The target, carbon monoxide dehydrogenase from Bacillales (possibly one domain of it): MKKRFLIVLLLTGALINISINETVNAQSSDSPQPLEEFFPKIGYKTVESALKDFEQHYKKELKLPLRVPPISFTHRFGRFNNLDGDMNDTFELTMISDQFPQNHFKIDVRPVQHKIPFKKYISKVLKLKNGSDAAYINNPRFGFNMLVFERDGWQYMFGVDRDVSDKVTSEVLIEIANSIDYTNESIS

The starting design, an 86-residue minibinder: MTAEEVAKKLDEIFDGTDDESEETLIEQAKKLLSLMEEVQGDPELRDALWKALVAKFKKENPDFGDRAERIAGALYAEAMWSLILR

Predicted starting complex, target first:
């Protein structure tokens, strides 16, 4: 009873990420629950496991950045969204803090064939190290500032909570994106 | 729609029932999802919904303190991110 709103929020997230039907089971708990208990209920698991599922689904490697934003996180989760309609089969990475709710970093990846167009919201266009364009979105319409770019047939979308944008700037997001190309070479 | 109307709609989702059956919780989640979709494109209404959720959560769960609010905040932000992508 005292956790009803947490359960309703959890179910709301589950409805977004799966078919809306009666297969979503509500669970009640009498104790405060850590993030590692709630996030698995909406399909989150280890980044490594979610990455493997995504790569098996598409028969194609997905490279993730080696760098993360320079702010504190307490939890890191991955999710493979295999939703009805094929258009939303995506990989997600989330980094969050149970101390600072504004410390929230997202990576979303989908095939470019299913890319999301953000053209009217672009604040500026930046260059990645490989010479391709990245679109930076800083628009109050969204609760996140975003960097959107394409590489190797994927659309990557980075998101950070707007409340940390003074620490996680467009330049920081570009450095993170550039670390995707970093494999066995020394730090750039 | 106004910030006051957002708070009223949130109260109506939970109004008049303590039923925690699976069917009721799913229906409340569907109504909350609809309200989040209504406000997602308006920063003032998104903030109003967040503030209303926090206020209602604190009133009904005084024993959880700030930790439960931070957990609810993380879940809310995840849901709002997912709506951007739809």
């Amino acid at each position: 009873m005292k956790k009803r709103f947490l359960i309703v929020l959890l179910l709301t997230g589950a409805l977004i990420n799966i078919s809306i039907n009666e297969t979503v089971n509500a669970q009640s708990s009498d104790s405060p629950q850590p993030l590692e208990e709630f996030f698995p209920k909406i399909g989150y698991k280890t980044v490594e496991s979610a990455l493997k599922d995504f790569e098996q689904h598409y028969k194609k490697e997905l490279k993730l950045p080696l760098r993360v934003p320079p702010i504190s996180f307490t939890h890191r989760f991955g999710r493979f969204n295999n939703l009805d309609g094929d258009m939303n089969d995506t990989f997600e990475l989330t980094m969050i803090s149970d101390q600072f709710p504004q410390n929230h970093f997202k990576i979303d990846v989908r095939p470019v064939q299913h890319k999301i167009p953000f053209k009217k919201y672009i604040s500026k266009v930046l260059k990645l190290k490989n010479g391709s364009d990245a679109a930076y979105i800083n628009n109050p319409r969204f609760g996140f500032n975003m960097l959107v770019f394409e590489r190797d047939g994927w659309q990557y979308m980075f998101g950070v909570d707007r409340d940390v944008s003074d620490k996680v700037t467009s330049e920081v997001l570009i450095e993170i994106a550039n670390s995707i190309d970093y494999t066995n070479e020394s730090i750039s | 729609m106004t910030a006051e109307e957002v708070a009223k709609k949130l109260d109506e989702i939970f109004d008049g029932t303590d039923d925690e059956s699976e069917e009721t919780l799913i229906e409340q989640a569907k109504k909350l999802l609809s309200l989040m979709e209504e406000v997602q494109g308006d920063p003032e209404l998104r903030d109003a919904l967040w503030k209303a959720l926090v206020a209602k959560f604190k009133k009904e769960n005084p024993d959880f303190g700030d930790r439960a609010e931070r957990i609810a905040g993380a879940l809310y932000a995840e849901a709002m991110w997912s709506l951007i992508l739809r």

The site spans the target's largely hydrophobic N-terminal helix, a patch around Leu35 and Phe39, and a sheet bearing Lys106 and Met146, with loops alongside. The binder meets it mainly through helices 2, 3 and 4.

All structures and binding outcomes here are computer predictions, not measurements. Each variant mutates the reference, the best design so far, which is initially the starting design.

## Arg46Gln + Arg86Lys

Binder Arg46 hydrogen-bonds to the backbone of target Pro140 and Arg141 and lies against Phe142. Binder Arg86 touches target Ile16. Is this variant predicted to outperform the reference?

Result: No, it underperforms by a wide margin.

No reliable pose emerges. Glutamine may be too short to preserve the backbone bonds, though either mutation could be responsible.

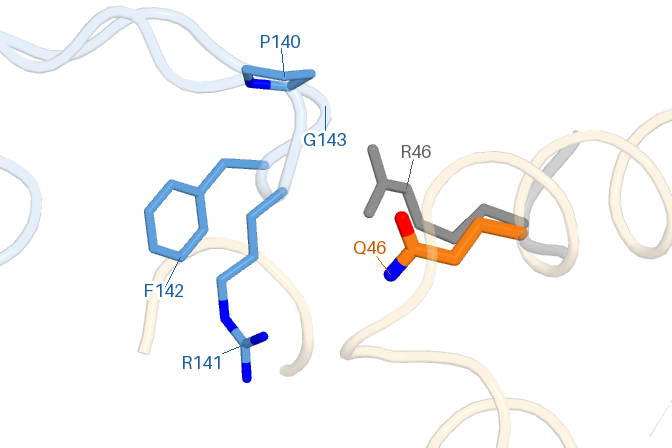
Arg46Gln overlaid on the reference pose near target Pro140, Arg141 and Phe142, with the old side chain gray, the new one orange and the target blue. Here and below, any dashes link polar atoms that lie close in one sampled model; the text goes by what most predictions agree on, which may be fewer bonds.

## Ala29Ile

In helix 2, Ala29 sits against target Leu11 and Thr12, with a backbone hydrogen bond to Thr12. How does the variant's predicted binding compare?

Result: It binds worse than the reference.

Isoleucine adds contact with target Val8, but that hydrogen bond goes, as do contacts with the distant Pro140 loop. The branched side chain may nudge the whole binder out of position.

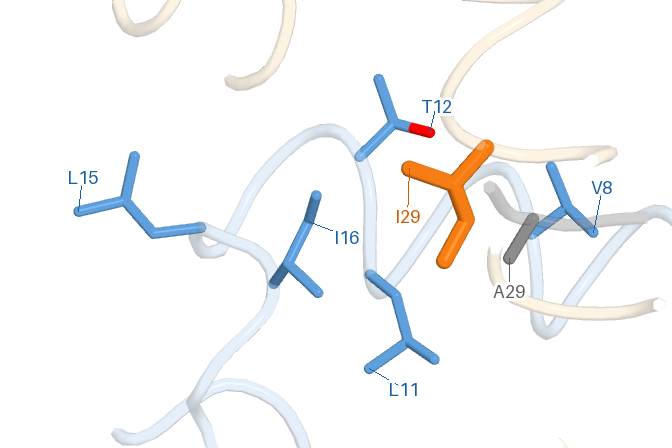
Ala29Ile beside target Val8, Leu11 and Thr12.

## Leu32Arg

Leu32, also in helix 2, grazes target Val8, Leu9 and Thr12. Is the prediction better, worse or a tie?

Result: Much worse.

The binder cannot be placed with confidence. Arginine probably buries a charge against a mostly nonpolar surface that offers it no partner.

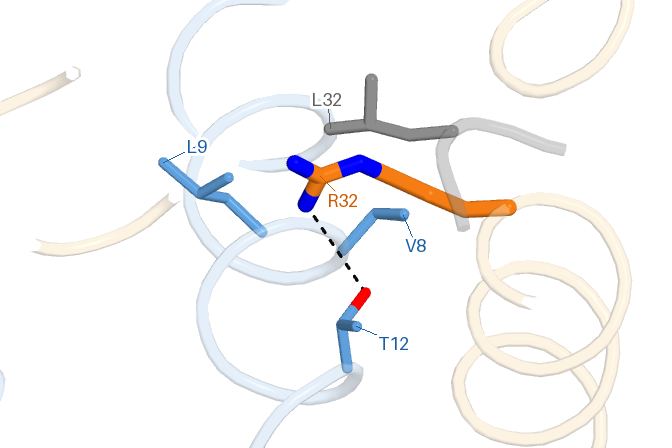
Leu32Arg beside target Val8, Leu9 and Thr12.

## Leu33Met + Ser82Pro

Binder Leu33 contacts target Thr12 and Ile16, and Ser82 in helix 4 also meets Ile16. Should we expect this pair to beat the reference?

Result: No, it is expected to fall far short.

The pose becomes uncertain. Proline, which breaks a helix's backbone hydrogen bonding, is the likelier culprit, but neither mutation is tested alone.

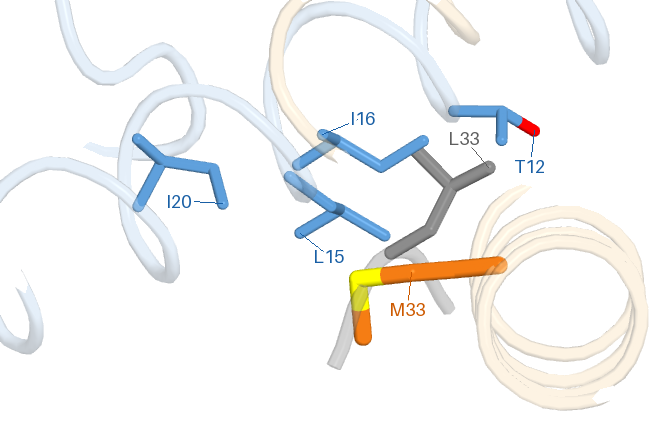
Leu33Met beside target Thr12, Leu15 and Ile16.

## Asp18Thr + Pro43Val

Binder Asp18, in a loop, brushes target Met1 and Arg4, while Pro43 in helix 3 rests on target Pro140. How does modelled binding change?

Result: It is weaker than the reference's.

Val43 keeps the Pro140 contact and Thr18 still brushes Arg4, so contacts explain little. Removing a negative charge near the target's positive N-terminus might contribute.

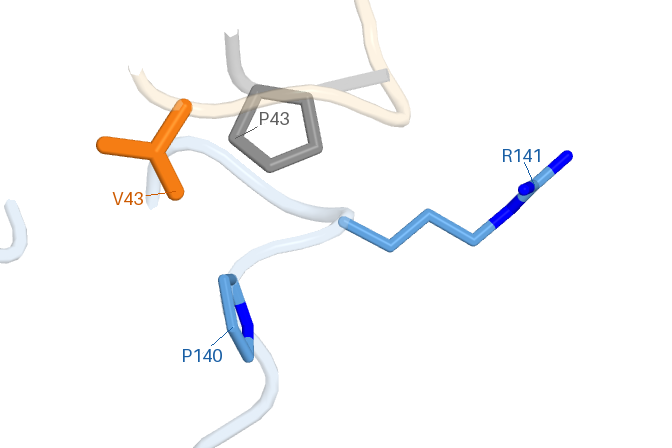
Pro43Val beside target Pro140 and Arg141.

## Leu83Tyr

Near the end of helix 4, Leu83 leans on target Ile16. Which label fits the prediction: better, worse or tie?

Result: Worse, by a long way.

No convincing complex forms. A rigid aromatic ring may fit poorly in space that suits leucine.

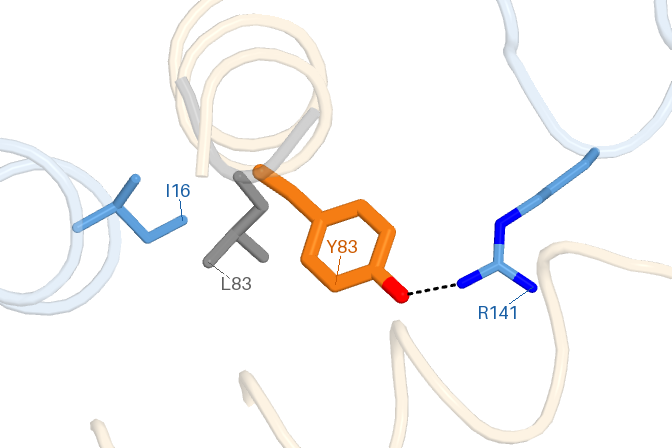
Leu83Tyr with target Ile16 and Arg141.

## Ile71Val + Trp81Phe

In helix 4, Ile71 contacts target Leu35 and Phe38, and Trp81 covers target Lys106, Phe144, Met146 and Gly159. Does the variant outperform the reference in the prediction?

Result: No, it badly underperforms.

Its placement is unresolved. Both mutations shrink hydrophobic side chains, plausibly leaving gaps at two points along the helix.

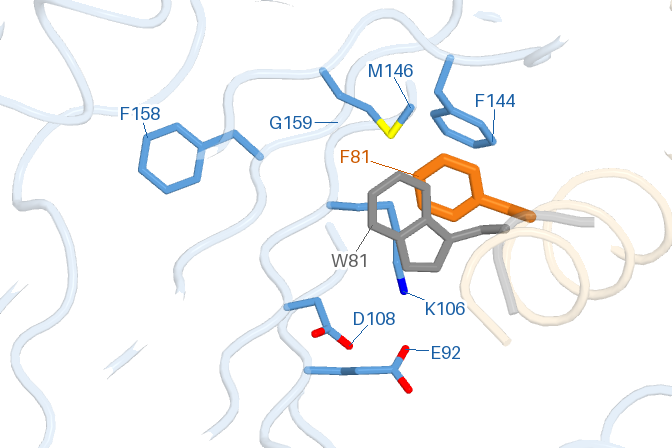
Trp81Phe overlaid on the reference pose near target Lys106, Phe144, Met146 and Gly159.

## Leu25Pro + Arg70Leu

Leu25 in helix 2 touches target Arg4. Arg70 in helix 4 lies along target Asp98 and Gln99, hydrogen-bonding to the Asp98 backbone. How does computed binding compare?

Result: The variant binds worse.

Pro25 adds target Ile7, and Leu70 touches Asp98 and Pro101 but cannot make the hydrogen bond. Binder Thr17 also loses its backbone bond to Arg4. These polar losses may outweigh the new packing.

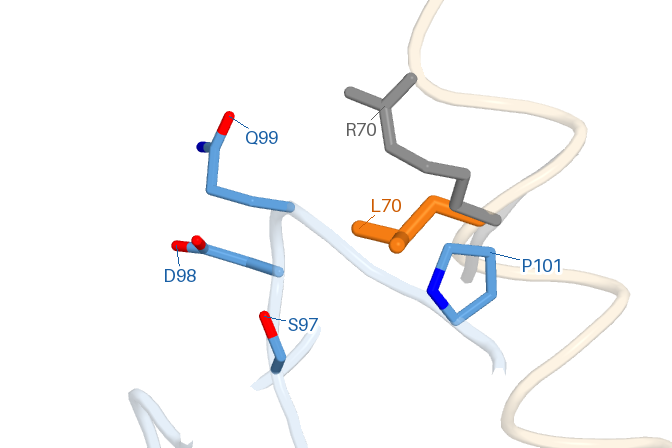
Arg70Leu beside target Asp98, Gln99 and Pro101.

## Glu22Ile + Lys30Asp

In helix 2, Glu22 has only glancing contact with target Ala26, and Lys30 lies against target Leu15. Better, worse or tied in the prediction?

Result: Far worse.

There is no dependable pose to inspect. Aspartate lacks lysine's long hydrocarbon stem and favors helices less, which could matter, though Ile22 may share the blame.

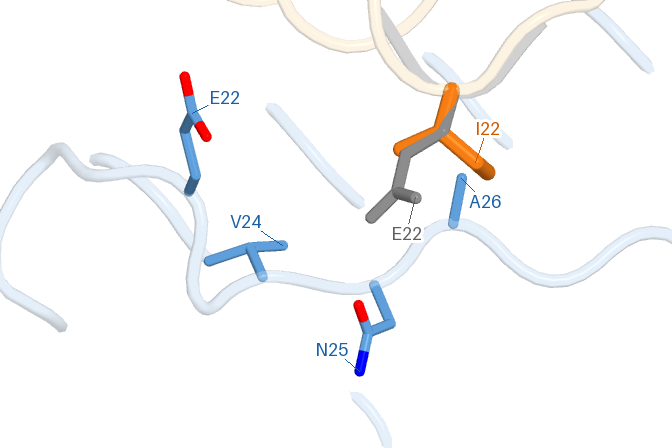
Binder Glu22Ile overlaid on the reference pose near target Val24, Asn25 and Ala26.

## Glu20Tyr + Leu83Phe

The binder's loop residue Glu20 touches target Met1 and hydrogen-bonds to its backbone, while Leu83 meets target Ile16. Is this variant predicted to come out ahead?

Result: No, it lands far behind.

Its docking is uncertain. The echo of Leu83Tyr suggests that position 83 dislikes rings, although Tyr20 clouds the comparison.

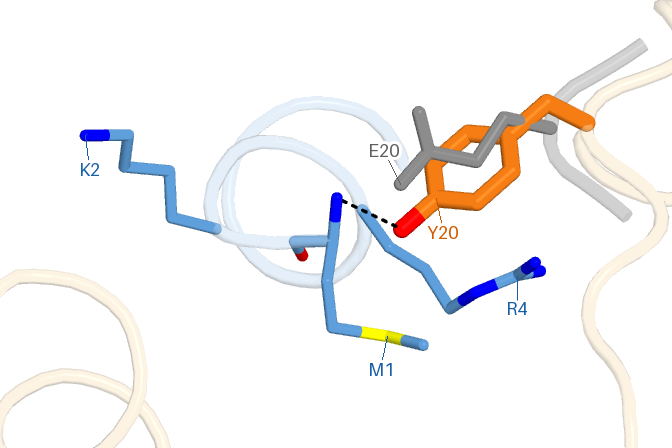
Glu20Tyr beside target Met1, Lys2 and Arg4.

## Ala74Arg

Ala74 in helix 4 faces target Phe39. What happens to predicted binding with arginine here?

Result: It becomes much worse than the reference's.

No trustworthy pose results. A long, charged side chain probably sits badly in this hydrophobic patch.

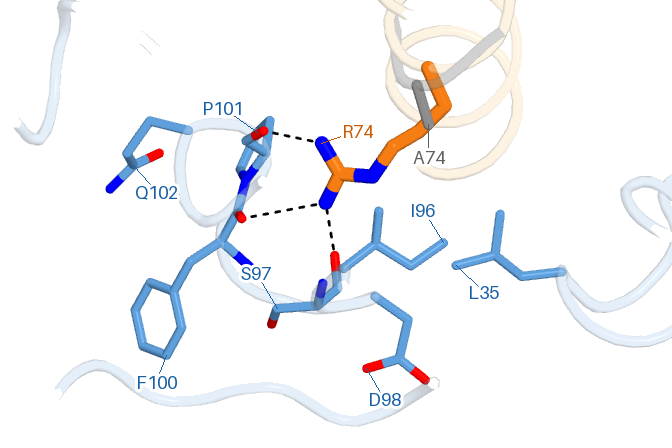
Ala74Arg among target Leu35, Ile96 and Pro101.

## Ala74Arg + Leu83Ala

The reference's Ala74 touches target Phe39, and its Leu83 touches target Ile16. Is the pair predicted to be better, worse or level?

Result: Worse, and greatly so.

Again the binder has no settled position. Arg74 alone has this effect, so we learn little about Ala83 except that it offers no rescue.

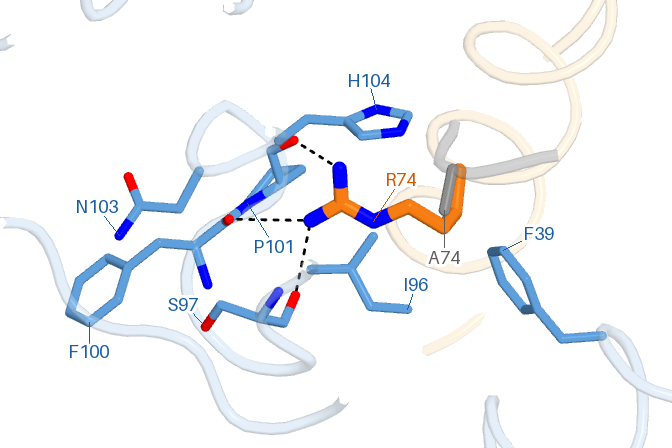
Ala74Arg among target Phe39, Ile96, Pro101 and His104.

## Leu25Phe + Phe57Ala

Binder Leu25 contacts target Arg4, and Phe57 in helix 3 nestles against target Phe5 and Leu6. Does the modelled variant outperform the reference?

Result: No, it underperforms.

Phe25 adds target Ile7 and Val8, but Ala57 reaches only Phe5, and helix 4 loses contacts with target Phe39 and Phe118. A cavity at position 57 may cost more than the new ring provides.

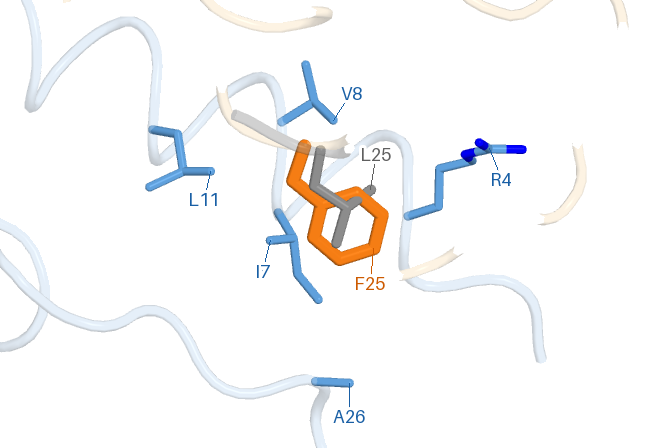
Leu25Phe beside target Arg4, Ile7 and Val8.

## Glu20Ser + Phe57Met

Binder Glu20 hydrogen-bonds to the backbone of target Met1, and Phe57 contacts target Phe5 and Leu6. How does predicted binding compare after these mutations?

Result: The variant binds far better and becomes the reference.

Ser20 gives up the hydrogen bond and only skims Met1 and Arg4, while Met57 keeps both hydrophobic contacts. Binder Met36 now meets target Thr12, binder Phe64 meets target Leu6, and binder Asp63 forms a salt bridge with target Lys3. Flexible methionine may let the helices settle together, but the credit belongs to the pair.

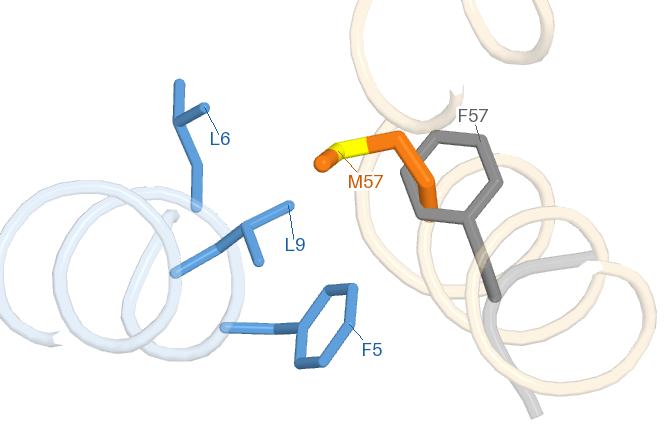
Phe57Met beside target Phe5, Leu6 and Leu9.

## Gly73Gln

Gly73 in helix 4 makes no lasting contact with the target. Is the predicted outcome better, worse or a tie?

Result: Better, and the mutation carries forward.

Gln73 reaches target Pro101. Elsewhere, binder Glu60 gains a salt bridge with target Arg4, and helix 2 trades some Leu9 and Thr12 contacts for Val8. Glutamine likely helps both by adding contact and by steadying the helix, which glycine tends to loosen.

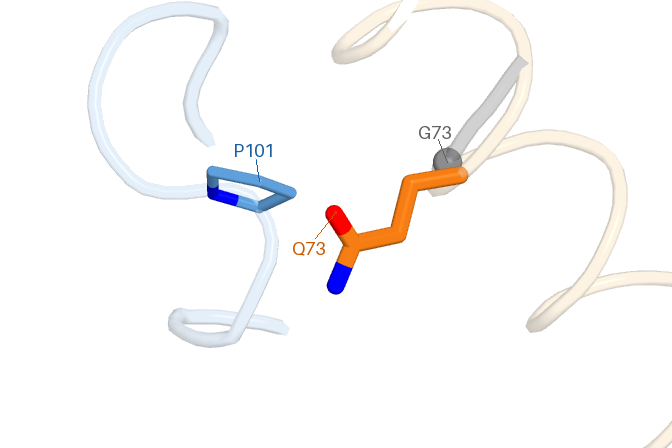
Gly73Gln beside target Pro101.

## Ala74Ile + Ile84Leu

Binder Ala74 touches only target Phe39, while Ile84 contacts target Phe118, Phe142 and Met146. Is this variant expected to outperform the reference?

Result: Yes, it does, and it becomes the new reference.

Ile74 engages target Leu35, Phe39, Ile96 and Pro101, while Leu84 keeps the same three partners. Filling the hydrophobic pocket at 74 is the plausible explanation, though that mutation is not isolated. The contrast with arginine suggests there is room here for moderate, nonpolar bulk.

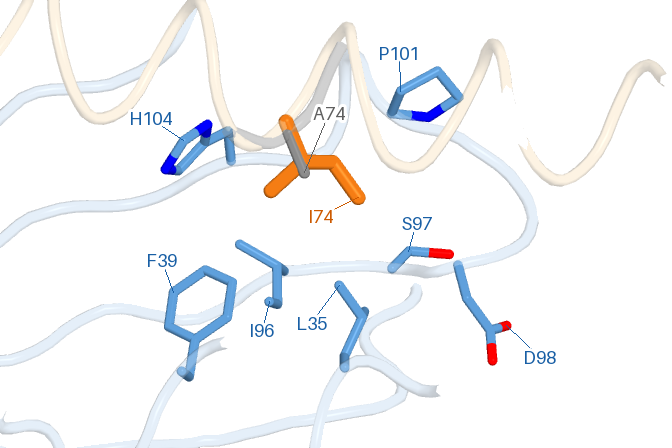
Ala74Ile among target Leu35, Phe39, Ile96 and Pro101.

## Trp81His + Arg86Met

Binder Trp81 now spans target Lys106, Phe144, Met146, Met157 and Gly159, and Arg86 touches target Ile16. How does the variant's computed binding compare?

Result: It binds far worse than the reference.

The prediction yields no credible pose. Histidine is smaller and more polar than tryptophan and probably covers this surface poorly, though Met86 could contribute.

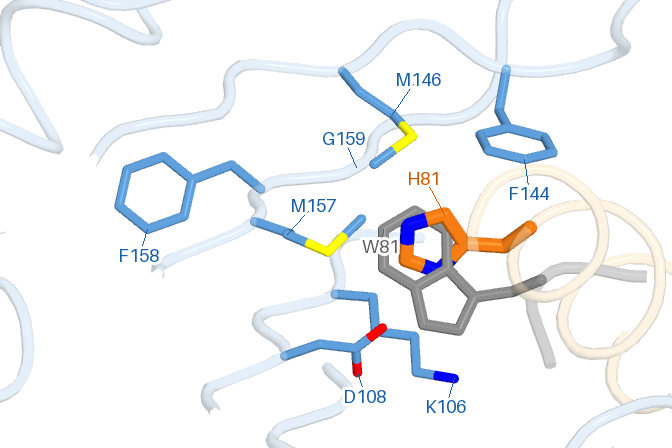
Trp81His beside target Lys106, Phe144, Met146 and Met157.

## What the target wants

The best design carries Glu20Ser + Phe57Met + Gly73Gln + Ala74Ile + Ile84Leu and is predicted to bind far better than the start, with a confidently modelled interface.

Its sequence: MTAEEVAKKLDEIFDGTDDSSEETLIEQAKKLLSLMEEVQGDPELRDALWKALVAKMKKENPDFGDRAERIAQILYAEAMWSLLLR

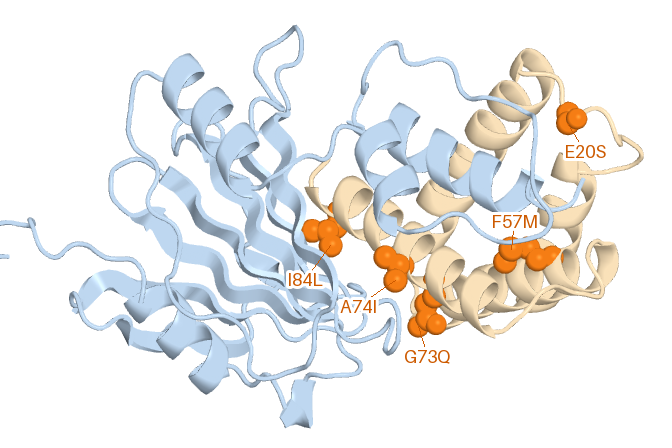
The final complex, with the target pale blue, the binder pale orange and side chains that differ from the start as orange spheres.

The predictions favor a well-filled hydrophobic face on binder helix 4. Ile71 and Ile74 cover the target's Leu35 patch, Gln73 reaches target Pro101, Leu83 meets target Ile16, and Trp81, Leu84 and Leu85 lie over the sheet and its loops. Against the target's N-terminal helix, they favor a small residue at binder position 29, nonpolar ones at 32 and 33, and methionine at 57, accompanied by serine at 20.

Polar contacts complete the interface. Binder Arg46 and Arg70 hydrogen-bond to target loop backbones, and binder Glu60 pairs with target Arg4. Binder Glu78, never mutated here, bonds to target Tyr44, Thr94, His104 and Lys106 despite the like charge of nearby Glu92.

The clearest things to avoid, from single mutations, are arginine at binder positions 32 or 74, isoleucine at 29 and tyrosine at 83. With less certainty, since they come from paired mutations, the predictions also disfavor shrinking Trp81, cutting position 57 to alanine, replacing Arg46 or Arg70, and putting proline into the contacting helices.